The target is a DUF1971 domain-containing protein from Alphaproteobacteria.

Target sequence: MSDPDIQVSRAQPYRSTPIFDENSLPVALRERHDTKPGVWGLIRVLEGRLKLTILDPLYEAILEPDRPGVVIPQQPHFVTPIGAMKMQVDFYKEPPSTEP

Starting nanobody, numbered sequentially along the chain: QVQLVESGGGVVQPGRSLRLSCAASGSISGIAIMGWYRQAPGKQRELVASIYSDGDSTNYADSVKGRFTISRDNSKNTMYLQMNSLKPEDTAVYYCYALQFSGSDYSYGRARTYWGQGTQVTVSS

Predicted structure:
Amino acid sequence: MSDPDIQVSRAQPYRSTPIFDENSLPVALRERHDTKPGVWGLIRVLEGRLKLTILDPLYEAILEPDRPGVVIPQQPHFVTPIGAMKMQVDFYKEPPSTEP
Amino acid sequence: QVQLVESGGGVVQPGRSLRLSCAASGSISGIAIMGWYRQAPGKQRELVASIYSDGDSTNYADSVKGRFTISRDNSKNTMYLQMNSLKPEDTAVYYCYALQFSGSDYSYGRARTYWGQGTQVTVSS
Repeated sequence: MSDPDIQVSRAQPYRSTPIFDENSLPVALRERHDTKPGVWGLIRVLEGRLKLTILDPLYEAILEPDRPGVVIPQQPHFVTPIGAMKMQVDFYKEPPSTEP
Repeated sequence: QVQLVESGGGVVQPGRSLRLSCAASGSISGIAIMGWYRQAPGKQRELVASIYSDGDSTNYADSVKGRFTISRDNSKNTMYLQMNSLKPEDTAVYYCYALQFSGSDYSYGRARTYWGQGTQVTVSS
């Protein structure tokens, strides 16, 4: 155990989307898409509920403020608002960690 | 806390196989994703393979597709990486990781990623 990057590594997002609501969420996010190689997505719900659908194979999860979603690099997926909601996606070049 | 212990690394000739294991212990409820990164000397860490805990979805780096297979045995809380047709460029320290959401299987309130100590894989002619 001598690699400093391993011992002190703390993931930080390198980019985040704007905050979207059920009206402003872009069509591209509501349809099958994926992230760039090596890029993880942490989907945060700020208010309300959002359905995350992972594809190939199919897996669905309902996201809420205390229940974020994670997208593995290049994993096909899309999101669907469930009523009024607000959400934001944070992008990471390593697995997300919101606590040290 | 989650503890991850890798094993199965070693020195092999090109074209041979190795199987890595990663055993998870401690407060393991809520682990959503496990996988492997690797780091070669002087290089940045790169994602090798990942697996979702429910649904068995897997993902691989292009450089290992068709040669490496990730799998898991939930009864032993252990993840495996079968590495076939090894090449010198696969030489690296391989790190197991686990991404955990707090709470029950249906709760993703907080995200925390745990790392193993690493296991060396050396492929040399």

Every structure and outcome here reflects how a predictive model sees the interface, and none is a lab measurement.

## Trial 1: S50I

Under S50I, the interface is predicted to weaken. Ser50, in the binder's CDR2, rests against target Ile72. Isoleucine might seem a natural hydrophobic partner, but the variant cannot be placed reliably on the target. There may be too little room for a larger, branched side chain. The starting sequence remains the working design.

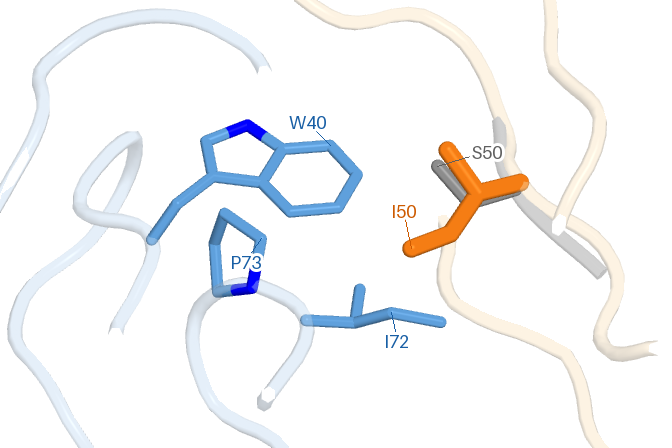
S50I laid onto the earlier pose near target Trp40, Ile72 and Pro73, with the old side chain gray, the new one orange and target residues blue. Dashes in these pictures mark polar contacts in a single prediction; only those that persist from model to model count as bonds in the text.

## Trial 2: F101W/T113S

Variant F101W/T113S, modelled against the target, shows a large loss in affinity. In CDR3, Phe101 lies against target Pro68 and Val70, while Thr113 touches target Pro95 and hydrogen-bonds to the Pro96 backbone. The variant has no dependable pose. Tryptophan could be too bulky, and serine gives up a methyl group, but the two effects cannot be separated. Both mutations are dropped.

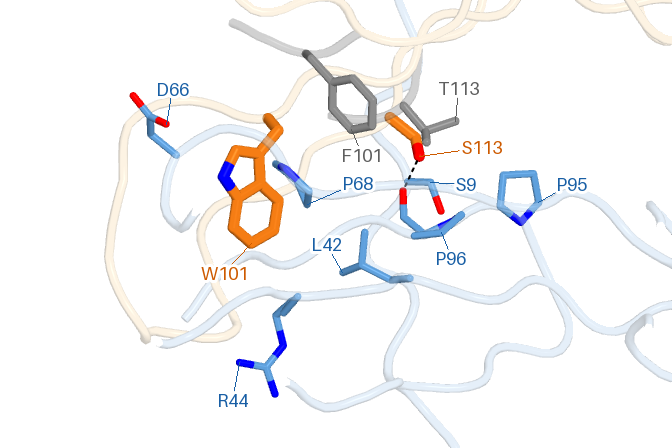
F101W/T113S, with target residues including Pro68, Pro95 and Pro96.

## Trial 3: A111V/R112Y

In silico, A111V/R112Y should raise affinity. Val111 keeps the backbone hydrogen bonds that alanine made with target Thr98 and adds contact with target Pro68. Tyr112, like the arginine before it, only skims the target's C-terminal tail. Binder Arg110 trades its salt bridge with target Glu99 for contact with Pro100. The extra nonpolar contact may help, though neither mutation is tested alone. Both enter the working design.

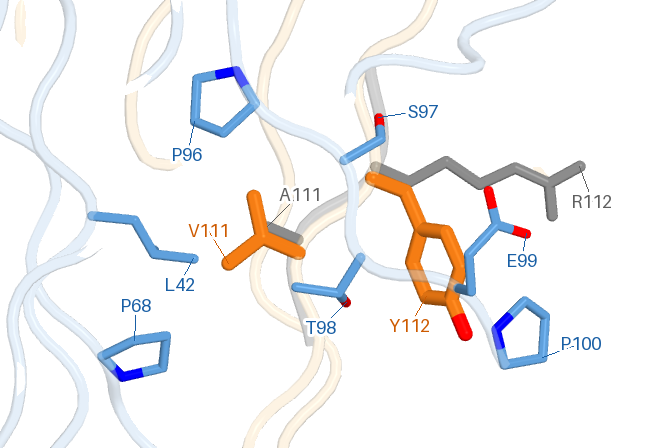
A111V/R112Y, with target Leu42, Pro68 and the stretch from Pro96 to Pro100.

## Trial 4: S53V

S53V is a probable improvement on this target. Neither serine nor valine at this CDR2 position holds a lasting contact, so the effect looks indirect. Binder Ser57 gains a hydrogen bond to target Gln75, binder Asn59 gains one to the target's Pro73 backbone, and binder Val111 reaches target Pro96. Binder Tyr52 loses contact with target Tyr59. Valine may favor a better loop shape, and it is carried forward.

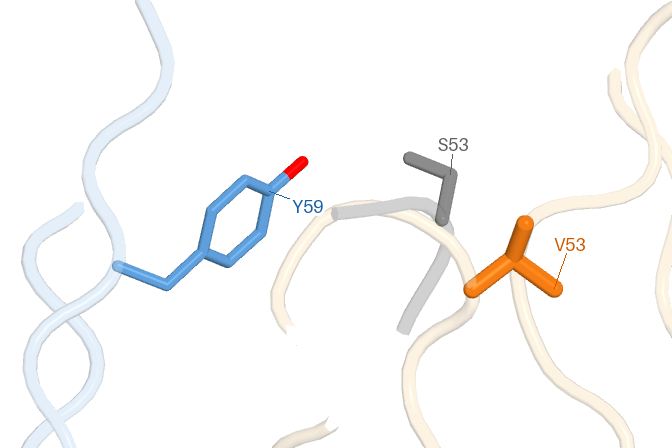
S53V, shown with target Tyr59.

## Trial 5: I33N/D105Q/G109D/T113L

I33N/D105Q/G109D/T113L is likely a major setback, and no convincing pose emerges. Ile33 in CDR1 had covered target Trp40, Val70 and Ile72, a hydrophobic patch poorly suited to asparagine. Leu113 lacks the hydroxyl that threonine offers the target's Pro96 backbone. Gly109 only grazed the target, and Asp105 had no regular partner. Positions 33 and 113 are the natural suspects, but neither is isolated. The set is discarded.

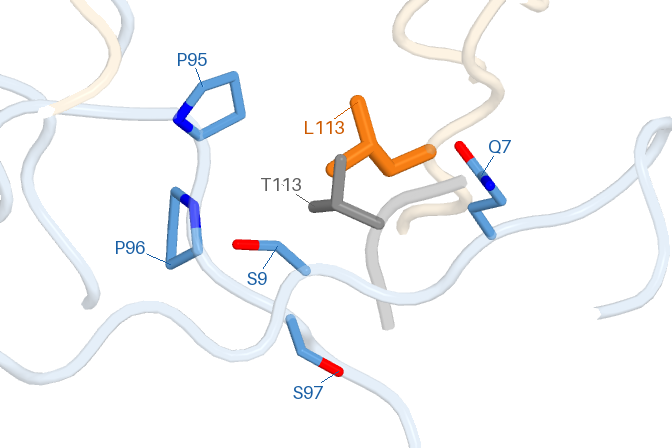
T113L, with target Gln7, Ser9, Pro95, Pro96 and Ser97.

## Trial 6: S50A/I51F/G55S/F101H

Under S50A/I51F/G55S/F101H, the modelled interface becomes stronger. Ala50 keeps the contact with target Ile72, consistent with a site that prefers small residues. Phe51 now brushes that same isoleucine, while position 55 still has no partner. His101 retains target Pro68 but lets go of Val70, and binder Ser57 loses its hydrogen bond to target Gln75. These contacts do not explain the gain or single out a mutation. All four join the working design.

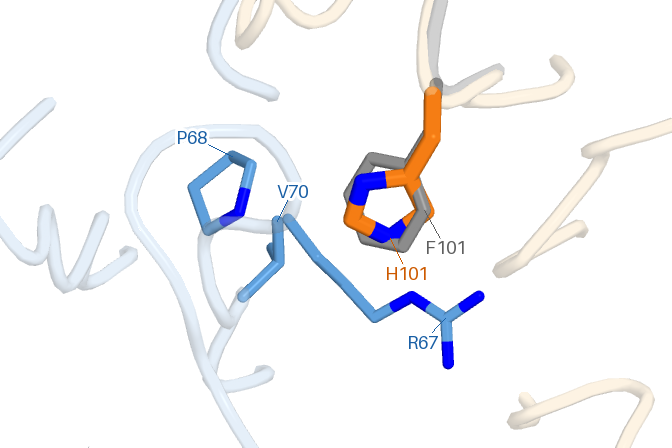
F101H, with target Arg67, Pro68 and Val70.

## Trial 7: Y114L

Variant Y114L comes out with a predicted loss in affinity. Tyr114, at the end of CDR3, lies across Gln7 and Val8 in the target's N-terminal strand. Leucine keeps Val8 but no longer reaches Gln7. A broad aromatic ring probably covers this strand better than a shorter aliphatic group, so tyrosine stays.

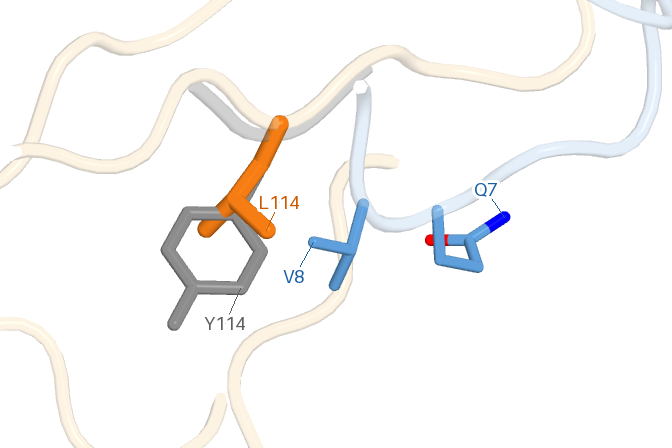
Y114L, with target Gln7 and Val8.

## Trial 8: V111Y

In silico, V111Y should lower affinity sharply. Val111 sits against target Leu42 and Pro96. Tyrosine moves to target Pro68 and Val70, keeps the Thr98 hydrogen bonds, and adds bonds involving target Pro68 and Ser97. Binder Ser57 regains target Gln75, while binder Thr113 loses its backbone bond to target Ser97. The contacts look respectable and do not account for so large a drop, though the ring may strain the fit of CDR3. Valine is retained.

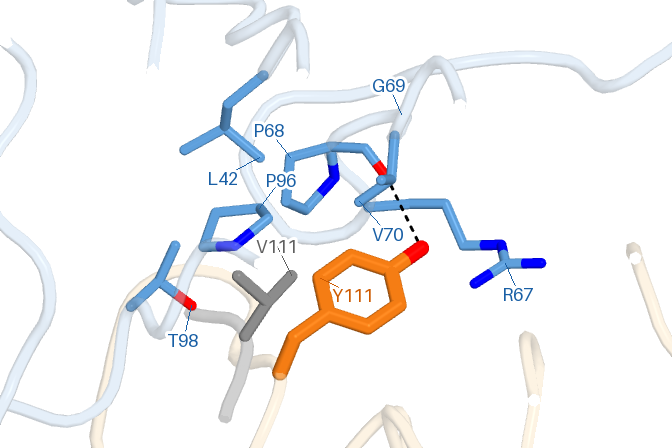
V111Y, with target residues including Leu42, Pro68, Val70, Pro96 and Thr98.

## Trial 9: G109R/R110M/T113K/Y114L

G109R/R110M/T113K/Y114L is a probable severe impairment, and the model cannot settle on a binding mode. In the working design, Thr113 links target Ser9 with Pro95, Pro96 and Ser97, a job a long, charged lysine may do poorly. Arg110 had touched target Glu99 and Pro100, and Gly109 passed close to the target loop around Asp66. Y114L is already unfavorable alone, and the other three may add to the damage. None is kept.

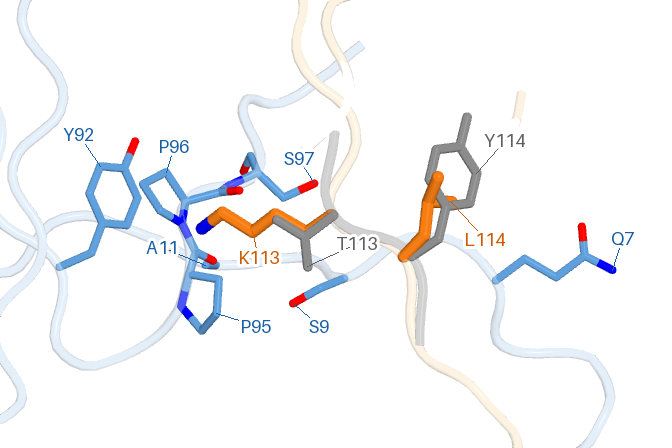
T113K and Y114L laid onto the earlier pose, with target residues including Gln7, Ser9, Pro95 and Pro96.

## Trial 10: G103S/S107M

G103S/S107M is likely a wash. Both positions are in the middle of CDR3, and neither engages the target consistently before or after mutation. That part of the loop probably faces solvent, leaving methionine nothing to bury itself against. The working design is unchanged.

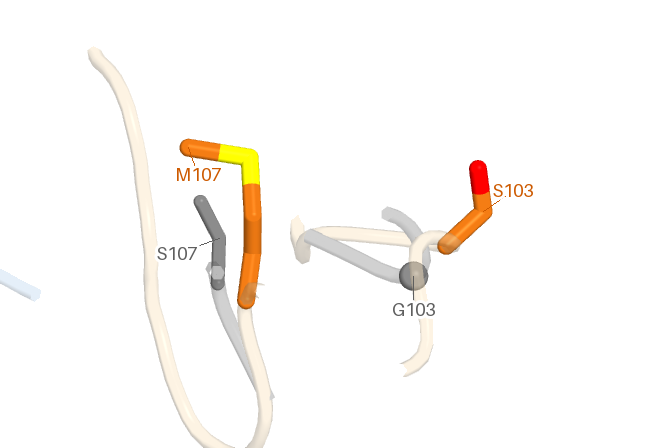
G103S/S107M, with no target residue near enough to be drawn.

## Trial 11: Y97G

Under Y97G, the predicted interface is neither appreciably stronger nor weaker. Tyr97, at the base of CDR3, touches target Trp40 and Pro95, and glycine gives up both. Framework residues Tyr37 and Leu47 pick up nonpolar contact with target Trp40, although Tyr37 loses its hydrogen bond to it. That rearrangement may compensate for the missing ring. With nothing gained, tyrosine remains.

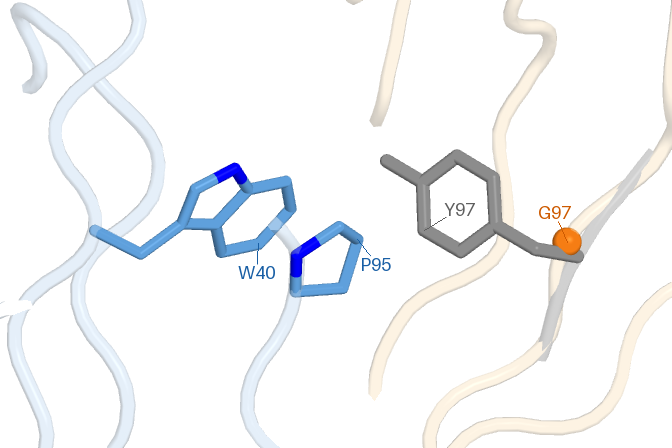
Y97G, with target Trp40 and Pro95.

## Trial 12: S55P

Variant S55P shows essentially no change in computed affinity. Ser55 in CDR2 has no stable partner, whereas proline nestles against target Pro57 and Tyr59. Binder Ala50 also gains contact with target Trp40. Proline against an aromatic ring is often favorable, but here the pairing may be too peripheral to matter. It is not adopted.

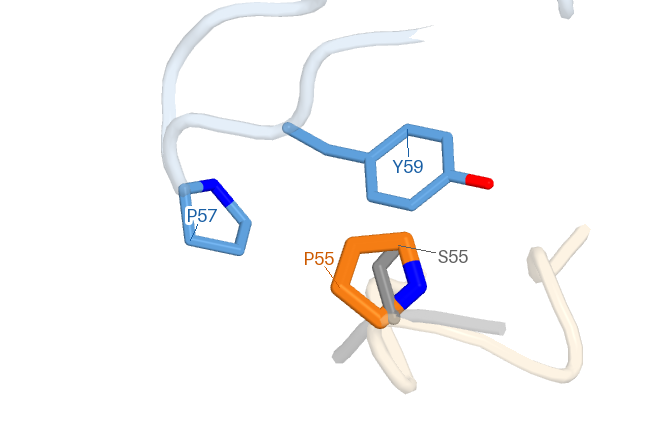
S55P, with target Pro57 and Tyr59.

## Trial 13: D54R/V111Y

In silico, D54R/V111Y should lower affinity. Binder Asp54 had rested on target Tyr59, and arginine instead brings a positive charge near target Arg67. Tyr111 again occupies target Pro68 and Val70, while binder His101 loses Pro68. Framework Arg45 gains a salt bridge with target Glu94. Charge repulsion is plausible, but V111Y alone fares worse than this pair, so the loss cannot be pinned on D54R. Neither goes forward.

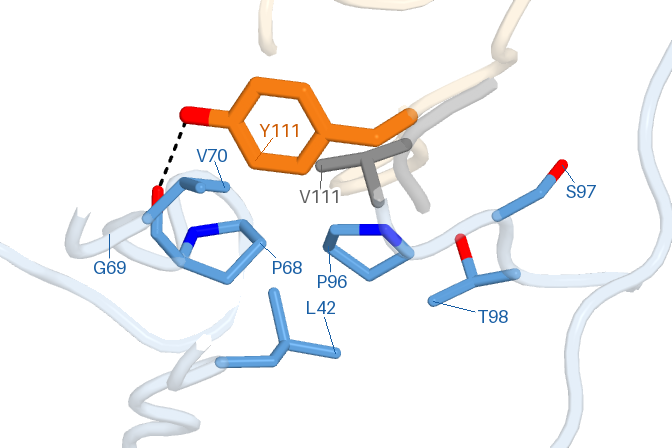
V111Y in the double mutant, with target residues including Leu42, Pro68, Val70 and Thr98.

## Trial 14: A32F

A32F is a probable improvement on this target. Ala32 in CDR1 makes no sustained contact, but phenylalanine reaches target Val70. Binder Val111 also shifts onto that valine, leaving target Leu42 and Pro96, and binder Tyr52 regains target Tyr59. The likeliest explanation is fuller burial of the hydrophobic surface at Val70. Phe32 becomes part of the working design.

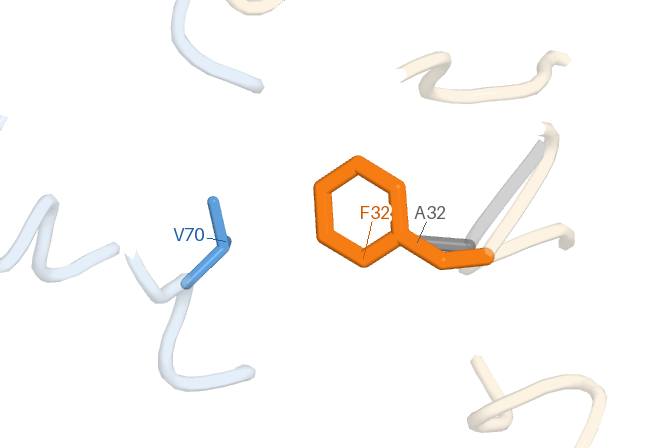
A32F, shown with target Val70.

## Trial 15: Y52D/D56N/S104G/Y108F

Y52D/D56N/S104G/Y108F is likely a wash. Tyr52 touches target Ile54, Tyr59, Ile72 and Gln75 and hydrogen-bonds to the backbone of Val70 and Ile72; aspartate keeps only a faint touch on the last two. Asn56 grazes target Pro57, and Gly104 loses a marginal contact with target Asp66.

Meanwhile, Phe108 settles against target Leu46 and Pro65, binder Ser55 reaches target Ile54, and binder Trp115 pairs its backbone with target Gln7. These gains may offset the lost tyrosine, so its separate value is unclear. The working design stands.

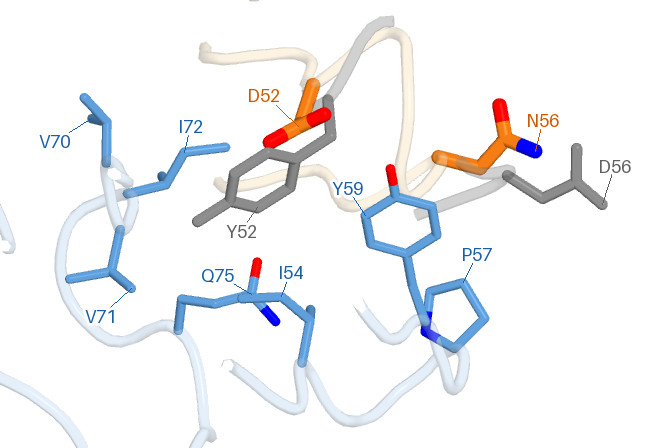
Y52D and D56N, with target residues including Ile54, Pro57, Tyr59, Val70 and Ile72.

## Trial 16: L99R/Y114L

Under L99R/Y114L, the interface is expected to become much weaker, and the pose turns uncertain. Leu99 in CDR3 sits between target Val70 and Pro96, where arginine would put a charge among nonpolar groups. Tyr114 had covered target Val8. The drop exceeds that of Y114L alone, which points toward L99R, although that earlier trial used a design without Phe32. Both are rejected.

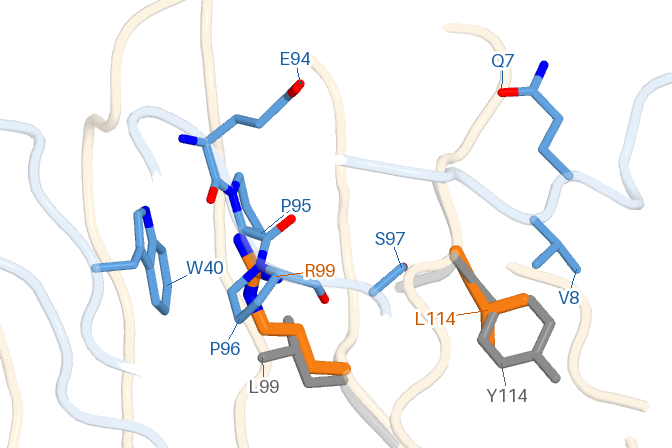
L99R/Y114L laid onto the earlier pose, with target residues including Val8, Trp40, Pro95 and Pro96.

## Trial 17: Y108K

Variant Y108K leaves predicted affinity about where it was. Tyr108 only skirts target Pro65 and Asp66. Lysine lies against Asp66, but no salt bridge appears despite the opposite charges. Binder Gly109 moves its backbone hydrogen bond from target Pro65 to Asp66, and binder Trp115 gains one with target Gln7. This edge of the interface seems adaptable, and the mutation is not kept.

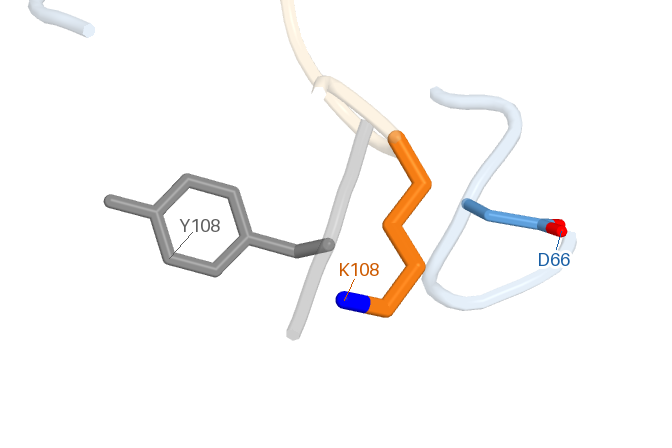
Y108K near target Asp66, with the old binder laid onto the new pose.

## The final design

The best design overall comes from trial 14 and carries A32F/S50A/I51F/S53V/G55S/F101H/A111V/R112Y. It is predicted to bind far better than the start, with a confidently modelled interface.

Final sequence: QVQLVESGGGVVQPGRSLRLSCAASGSISGIFIMGWYRQAPGKQRELVAAFYVDSDSTNYADSVKGRFTISRDNSKNTMYLQMNSLKPEDTAVYYCYALQHSGSDYSYGRVYTYWGQGTQVTVSS

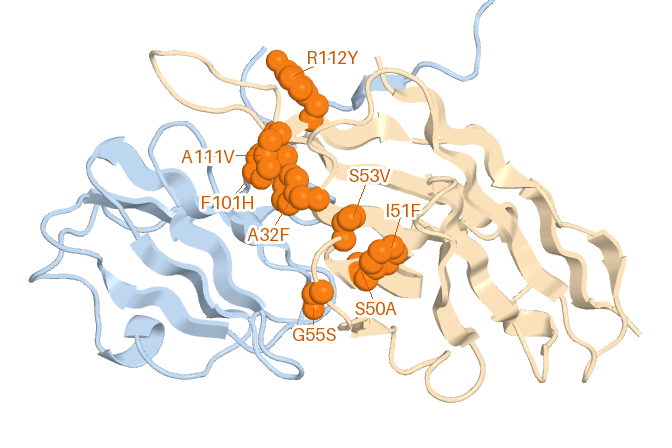
The whole final complex, with the target pale blue, the binder pale orange and side chains that differ from the start as orange spheres.

## What this target wants

The predictions favor nonpolar coverage of target Trp40, Val70 and Ile72, and of Pro95 and Pro96. Binder Phe32, Ile33 and Leu99 gather around Val70, with framework Tyr37 and Trp115 against Pro95. Position 50 does best with something small beside target Ile72, and position 53 prefers valine to serine, apparently indirectly. Tyr52 makes broad contact, though one combination tolerates its loss.

Along CDR3, the models favor a compact residue at 111, whose backbone pairs with target Thr98, and tyrosine over leucine at 114, against target Val8. Threonine is the cautious choice at 113, where it ties the target's N-terminal strand to its C-terminal tail. Every variant replacing it does badly, though always alongside other mutations.

The predictions argue against isoleucine at 50, tyrosine at 111 and, less directly, polar or charged residues at 33 and 99. The changes tried at binder positions 55, 97, 103, 107 and 108 show little effect of their own, so extra contacts at the rim count for less than a close, uncrowded fit over the hydrophobic center.